The target is an ABC transporter from Bacillaceae.

Target sequence: MVEQKLLNIFENWEAELDQNEWYFRESFEELTEGLSAEEAFNAIPKICSVILKLNNSFLIGETIDFLHEIYNVADTTEIHSFLHEHLDEIQKHINQYSDDFGKNAFNGFKELIRLY

Starting binder sequence: SISAEELREYILRFIRLAKRLILAYAAYLADEPSDPEEALDEALDFARGFGIDDEEFRELYRKAREVIRSREADYEAFRAFVRYVLEKMKELA

Structure prediction before any mutation:
């Protein structure tokens, strides 16, 4: 499951990143390699749920980048209904807990799929 | 003087820029919209703002820029640039 795999990636992330500056790039690449376009699109609600559980600005930014990668694998700009329905909640959470990198990443993501 | 916490914050921010550089270049090689030179220049500017601007740093930047302009399918120049910056951040702190 994508959600549990993300949480596993984040469990000991600081130690992993200290040993390998490419830890997130490699982990996300590995996670997306096995996904079909349909599986990637169907994972979007779970990725949004991970964002809402995170209070760490760095991890929120990484998860937003992952959401962008997932949409690339899904090969569509169709707005997932969960994302549309929960947009205000997700945006509020990002505004509260994310840094400028994460906020800019989310703005770029919204422009990519024309969310608004 | 910079605290251990401040150093960690700079390192994490640079790691984010490094990842985005690699992803931007991969997209560029796949003929997708991206700007890897902008991503490289953001990483350059961040490192210079930390105080890194010696001749080896500039040489590694130049090599990475030449990889982009020649569209070489080799990421070692980017990895060498990134590693050098991370090591210098730890030395200067």
């Amino acid at each position: 499951m994508v959600e549990q795999k993300l949480l596993n990636i984040f469990e000991n992330w600081e130690a992993e990143l200290d040993q390998n500056e490419w830890y997130f790039r490699e982990s996300f690449e590995e996670l997306t390699e096995g996904l079909s376009a349909e599986e990637a699109f169907n994972a979007i609600p779970k990725i949004c749920s991970v964002i809402l559980k995170l209070n760490n600005s760095f991890l929120i930014g990484e998860t937003i980048d992952f959401l962008h990668e997932i949409y690339n694998v899904a090969d569509t700009t169709e707005i997932h209904s969960f994302l549309h329905e929960h947009l205000d909640e997700i945006q509020k959470h990002i505004n509260q807990y994310s840094d400028d990198f994460g906020k800019n990443a989310f703005n770029g993501f919204k422009e990519l799929i024309r969310l608004y | 003087s910079i605290s251990a916490e401040e150093l960690r914050e700079y390192i994490l921010r640079f790691i984010r820029l490094a990842k985005r550089l690699i992803l931007a270049y991969a997209a560029y090689l796949a003929d997708e919209p991206s700007d890897p030179e902008e991503a490289l220049d953001e990483a350059l500017d961040f490192a210079r703002g930390f105080g890194i601007d010696d001749e080896e740093f500039r040489e590694l930047y130049r090599k990475a820029r030449e990889v982009i302009r020649s569209r070489e399918a080799d990421y070692e120049a980017f990895r060498a640039f990134v590693r050098y910056v991370l090591e210098k951040m730890k030395e200067l702190a």

All structures and binding effects here are predicted by computation, not measured in a laboratory.

The predicted binding call for I22→L is essentially no change. In the binder's first helix, leucine rests against the target's W22 and R25 just as isoleucine does, so either branched hydrocarbon seems to serve. The starting design remains the template, the best design so far, on which each mutant is built.

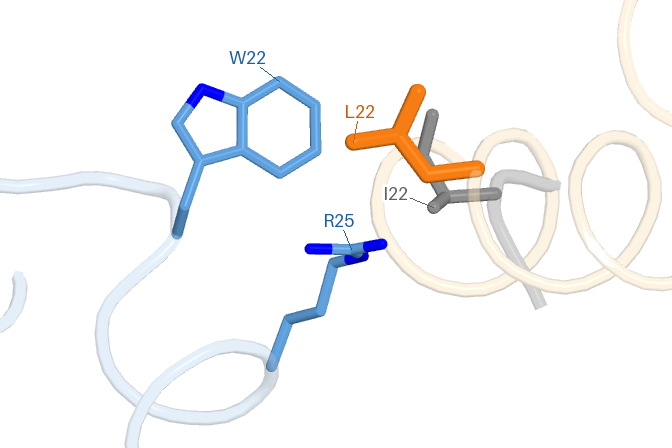
I22→L beside the target's W22 and R25, with the old side chain gray, the new one orange and target residues blue. In every panel, a dashed line is a polar contact in that particular model; only those that persist from model to model count as bonds in the text.

Benchmarked against the template, the A18→L mutant ranks lower for predicted binding. The alanine, also in helix 1, sits against the target's W22, whereas leucine meets E21 and the binder shifts. New salt bridges form from helix 4, but the one between binder R16 and target E62 breaks. The space beside W22 may be too tight for leucine, and alanine stays.

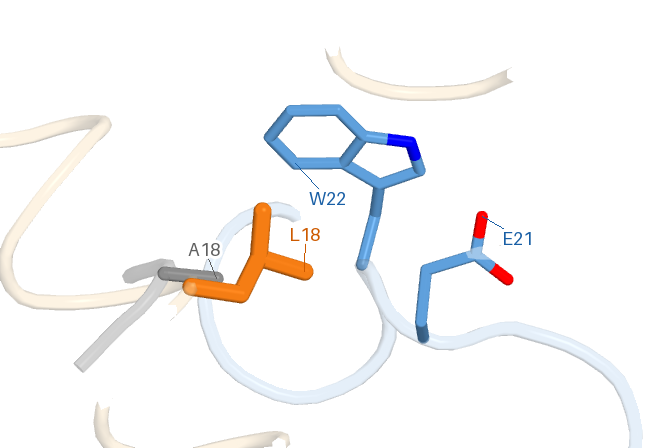
A18→L with the target's E21 and W22.

Should the binder carry R13→Y and R20→Q, its affinity is predicted to rise. In helix 1, R13 has no steady partner and R20 pairs with the target's D65; both replacements lie against the target's F101. Binder K90 also gains a salt bridge and a backbone hydrogen bond to target D18. Covering the F101 ring may be worth more than the lost charge pair, though this mutant cannot separate the swaps. It becomes the template.

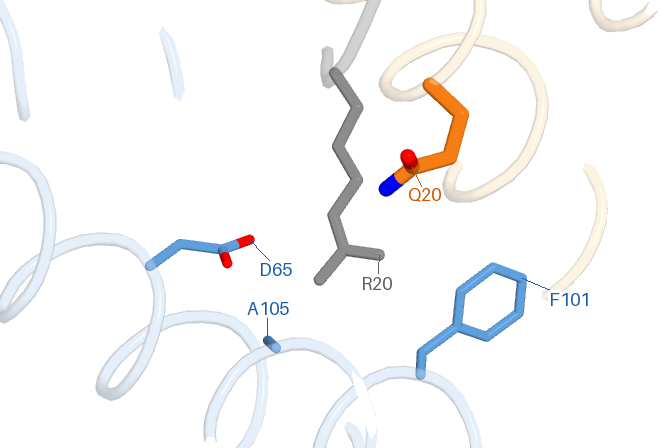
R20→Q with the target's D65, F101 and A105.

If E59→R and L86→A are introduced, modelled binding weakens sharply. Position 59, in helix 3, has no steady target contact either way. Position 86, in helix 4, still touches the target's E21 but offers much less surface, and binder E87 now sits near that like charge. Thinner packing and repulsion are plausible causes, although the charge reversal at 59 may contribute. Neither swap is kept.

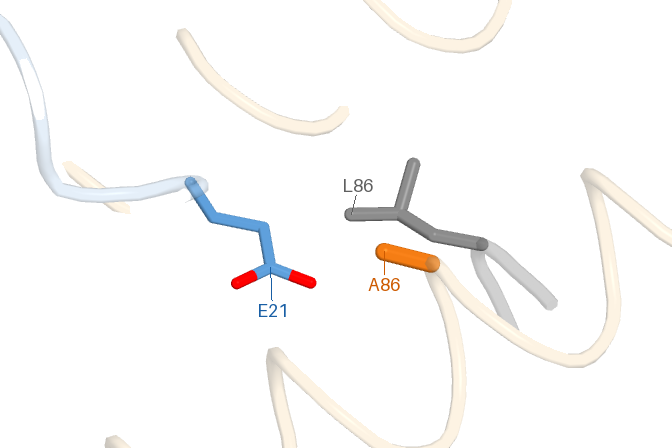
L86→A with the target's E21.

Swapping in Y13→R is expected to leave an about equally good binder. The restored arginine gives up tyrosine's contact with the target's F101, and binder K90 loses its backbone hydrogen bond to D18. Since that costs so little, R20→Q probably supplies most of the earlier gain. The template keeps Y13.

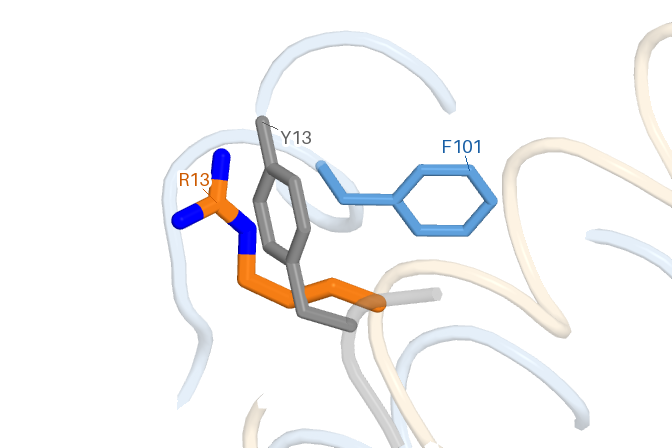
Y13→R with the target's F101.

For L86→V, the computed change in binding is a decrease. Valine still touches the target's E21, and some contacts even appear elsewhere, so the contacts alone do not explain the loss. Valine is shorter than leucine and less suited to a helix, which would fit the result with alanine if length matters here. L86 stays.

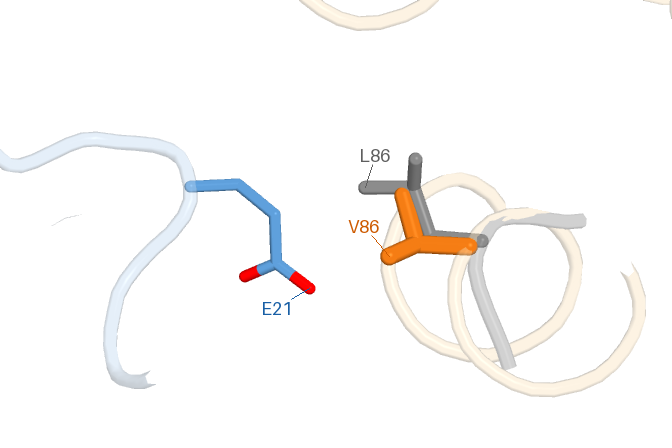
L86→V with the target's E21.

The predicted call for R16→K with L17→F is a large loss. In helix 1, lysine keeps arginine's packing against the target's F58 and F101 and adds a salt bridge to E62. Phenylalanine leans on F101, which the binder's leucine only grazes. These fuller contacts give no account of the drop, and neither swap can be singled out. The template is unchanged.

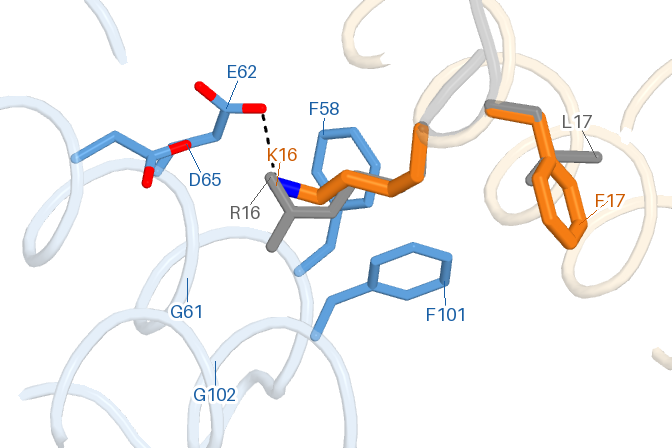
R16→K and L17→F with the target's F58, G61, E62, D65, F101 and G102.

Set against the template, the mutant with R16→Y and Q20→F ranks far lower for predicted binding. Binder R16 normally lies against the target's F58 and F101, and Q20 against F101. The mutant cannot be placed reliably on the target, so its contacts are unknown. Rigid rings may crowd a patch that accepts flexible side chains. Both swaps are dropped.

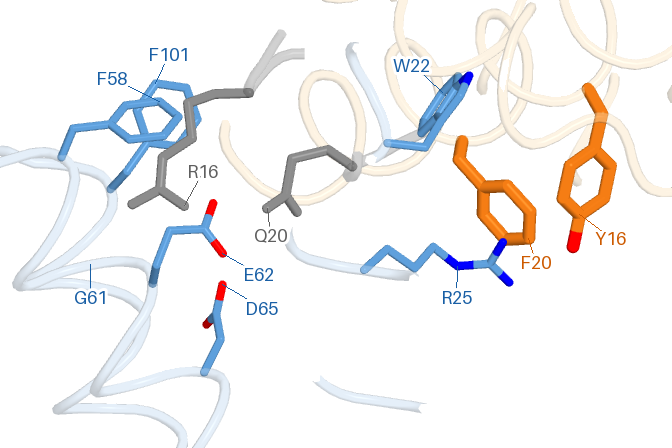
R16→Y and Q20→F, laid onto the template's pose, with the target's W22, R25, F58, G61, E62, D65 and F101.

Should the binder take Y13→E and A18→M, its computed affinity falls. Glutamate loses tyrosine's contact with the target's F101, methionine loses alanine's with W22, and binder R83 no longer pairs with target E21. Methionine echoes leucine in suggesting that position 18 needs to be small, but the new negative charge at 13 may share the blame. The template stands.

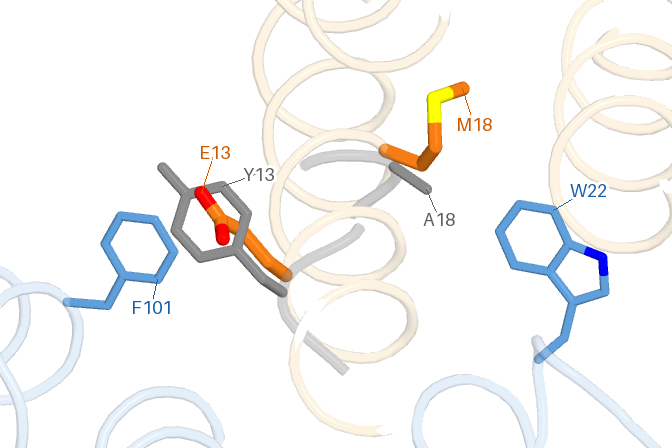
Y13→E and A18→M with the target's W22 and F101.

With L12→V and K90→R introduced, binding is predicted to weaken greatly. In helix 1, L12 spans the target's W13 and F58, while the shorter valine reaches only F58. In helix 4, arginine keeps lysine's hydrogen bond to the backbone of target D18 but loses the salt bridge. Either loss could matter, and neither swap is carried forward.

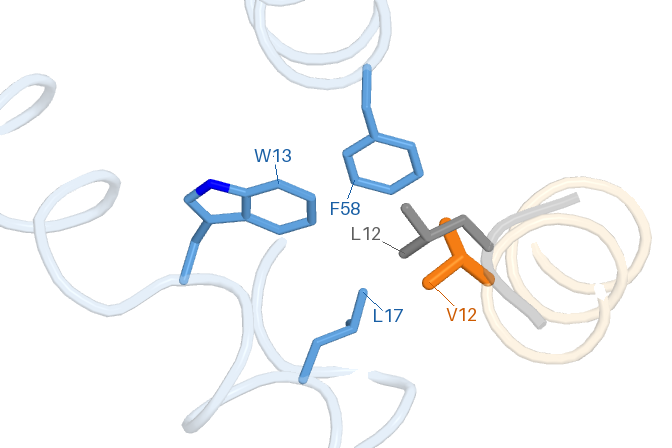
L12→V with the target's W13, L17 and F58.

Swapping in R8→Q and L17→Y leaves a weaker binder in the model. Neutral glutamine, early in helix 1, cannot keep arginine's salt bridge to the target's E14. Tyrosine sits more fully on target F101 than leucine does, but as with phenylalanine, a ring at binder position 17 accompanies a loss. The effects cannot be separated, and the template stays.

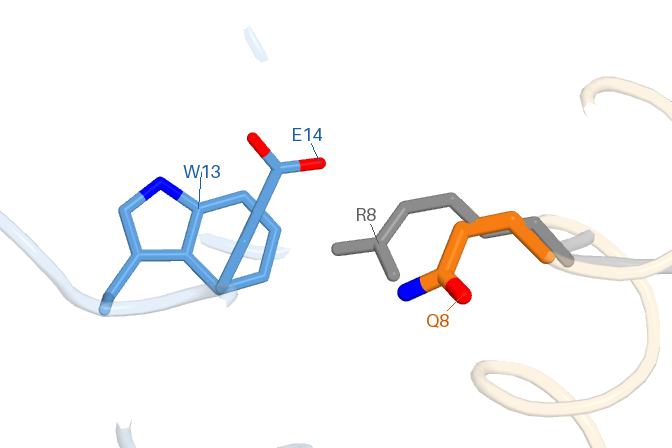
R8→Q with the target's W13 and E14.

For Y13→H with I22→R, predicted binding goes down. Histidine has no steady hold on the target's F101. Arginine still lies against target W22 but brings its positive charge close to R25, and binder V82 moves from W22 to E21. Since losing the F101 contact from position 13 costs little in Y13→R, the arginine at 22 is the likelier cause. Neither swap is kept.

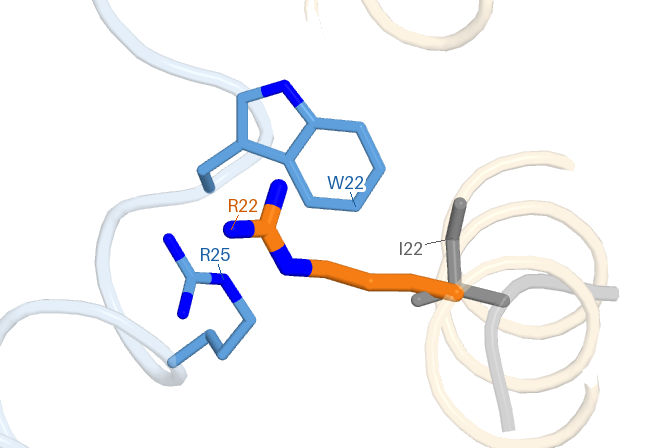
I22→R with the target's W22 and R25.

The modelled binding call for R79→K is a gain. This helix 4 arginine rests on the target's W22 with its charge near R25. Lysine keeps the W22 contact without that close approach, and binder I15 regains its contact with target E21. Relief of repulsion is a likely explanation, and this mutant becomes the template.

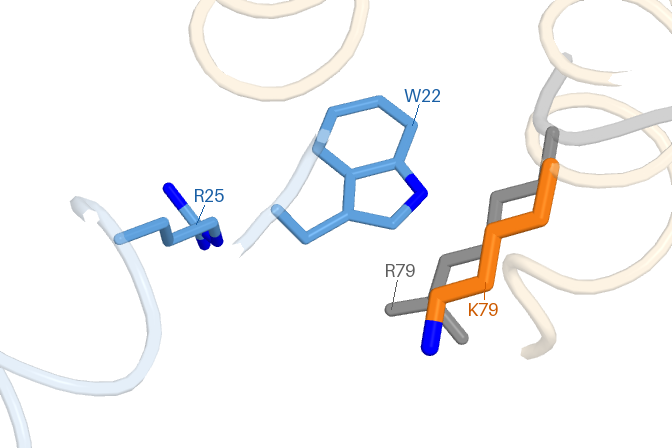
R79→K with the target's W22 and R25.

Compared with the new template, the mutant with R8→E and K90→R ranks about equally for predicted binding. Glutamate forfeits the salt bridge to the target's E14, and arginine only brushes target L17 and D18 where lysine bonds to D18. Binder Q20 also leaves F101. These contacts therefore look dispensable, which points indirectly to L12→V and L17→Y as the costly halves of their pairs. The template retains R8 and K90.

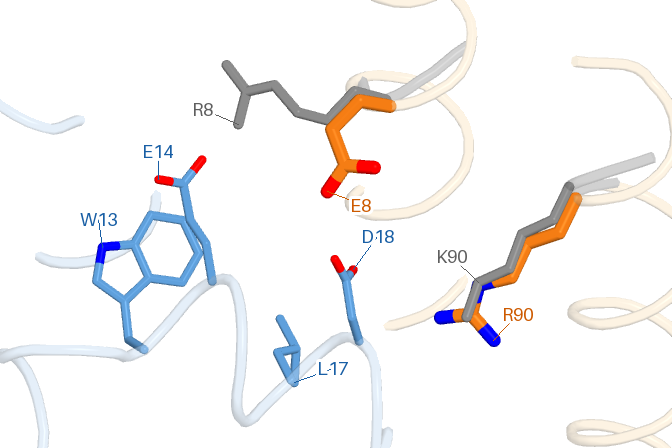
R8→E and K90→R with the target's W13, E14, L17 and D18.

Should the binder carry R16→Q, its affinity is expected to rise. In the template, arginine hydrogen-bonds to the backbone of the target's S57 and F58 and forms a salt bridge with D99. Glutamine gives these up but stays against F58 and F101, and binder L17 settles onto F101. A smaller, neutral side chain may fit this aromatic patch better and avoid the cost of partly burying a charge. This is now the template.

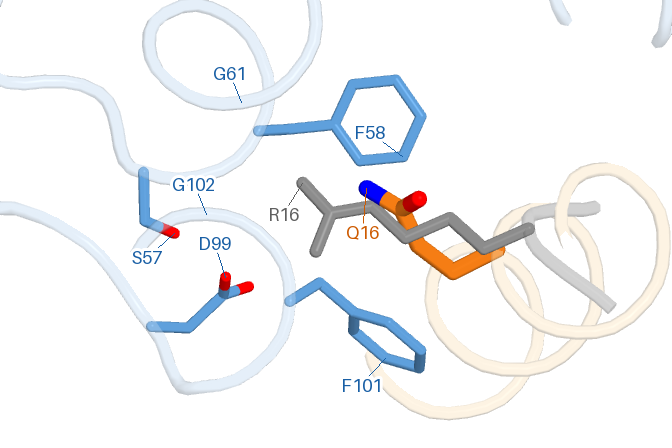
R16→Q with the target's S57, F58, G61, D99, F101 and G102.

If Q16→F is introduced, computed binding weakens steeply. Phenylalanine touches the target's F101 but loses F58, and binder L17 and Q20 both come off F101. The ring seems to displace its neighbors, in keeping with the earlier mutant bearing tyrosine here. Q16 stays.

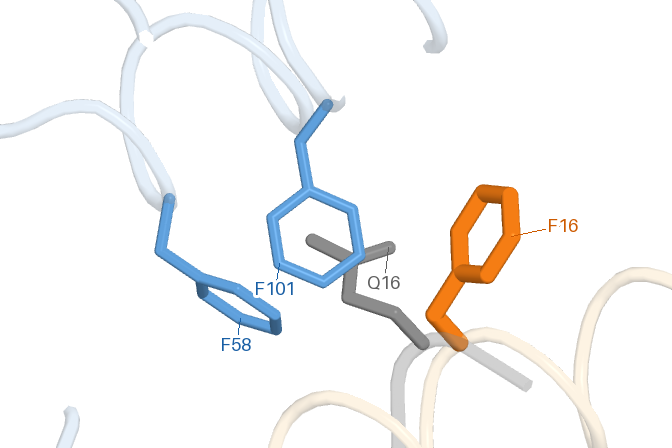
Q16→F with the target's F58 and F101.

Swapping in I15→A and Q16→R is predicted to leave a much weaker binder. In helix 1, isoleucine lies against the target's L17 and E21, and alanine reaches neither. Arginine recovers its salt bridge to target D99, while binder R83 loses its packing on E21. Arginine at 16 already ranks below glutamine, and the size of this drop suggests that trimming I15 adds to the cost. Both swaps are dropped.

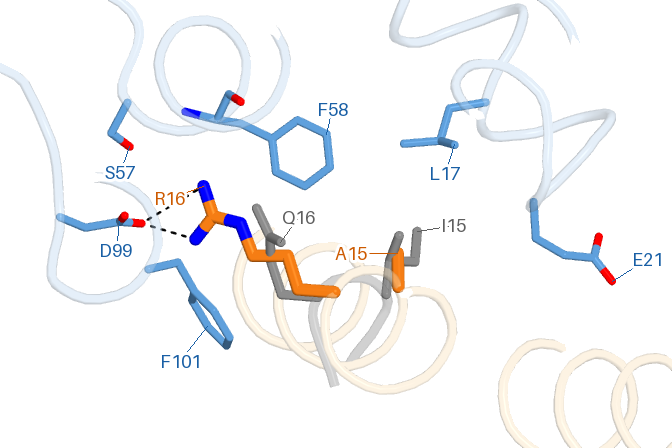
I15→A and Q16→R with the target's L17, E21, S57, F58, D99 and F101.

The best design overall carries R13→Y, R16→Q, R20→Q and R79→K. It ranks far above the start for predicted binding, and its interface is modelled with confidence.

Final binder sequence: SISAEELREYILYFIQLAKQLILAYAAYLADEPSDPEEALDEALDFARGFGIDDEEFRELYRKAREVIRSREADYEAFKAFVRYVLEKMKELA

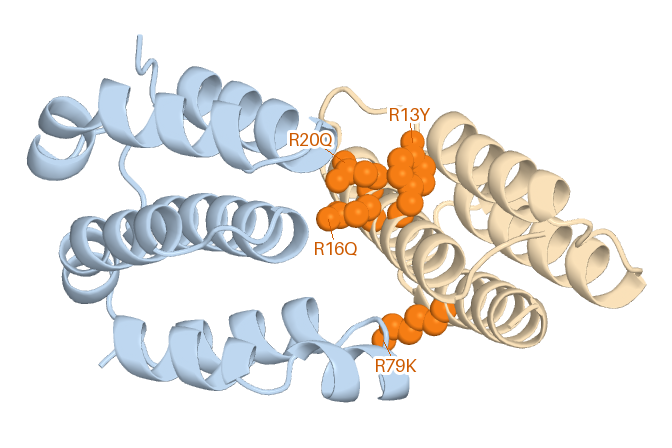
The whole final complex, with the target pale blue, the binder pale orange and the side chains that differ from the start as orange spheres.

The predictions favor a binder that covers the target's exposed aromatic residues closely, using helices 1 and 4. At the target's F58 and F101, they favor glutamine at binder position 16 and probably at 20, with leucine at 17; position 13 accepts tyrosine or arginine. Around the target's W22, they favor alanine at 18, isoleucine or leucine at 22, and lysine over arginine at 79. Full-length aliphatic side chains look important at binder L12 (against W13 and F58), I15 (against L17 and E21) and L86 (against E21), though only L86 is tested alone.

Salt bridges appear secondary: those from binder R8 and K90 can go together at little predicted cost, while those from K19 to the target's E62 and D65 and from R83 to E21 are not tested directly. The predictions argue against an aromatic ring at 16 and probably at 17, bulk at 18, shorter side chains at the aliphatic positions, and positive charge close to the target's R25.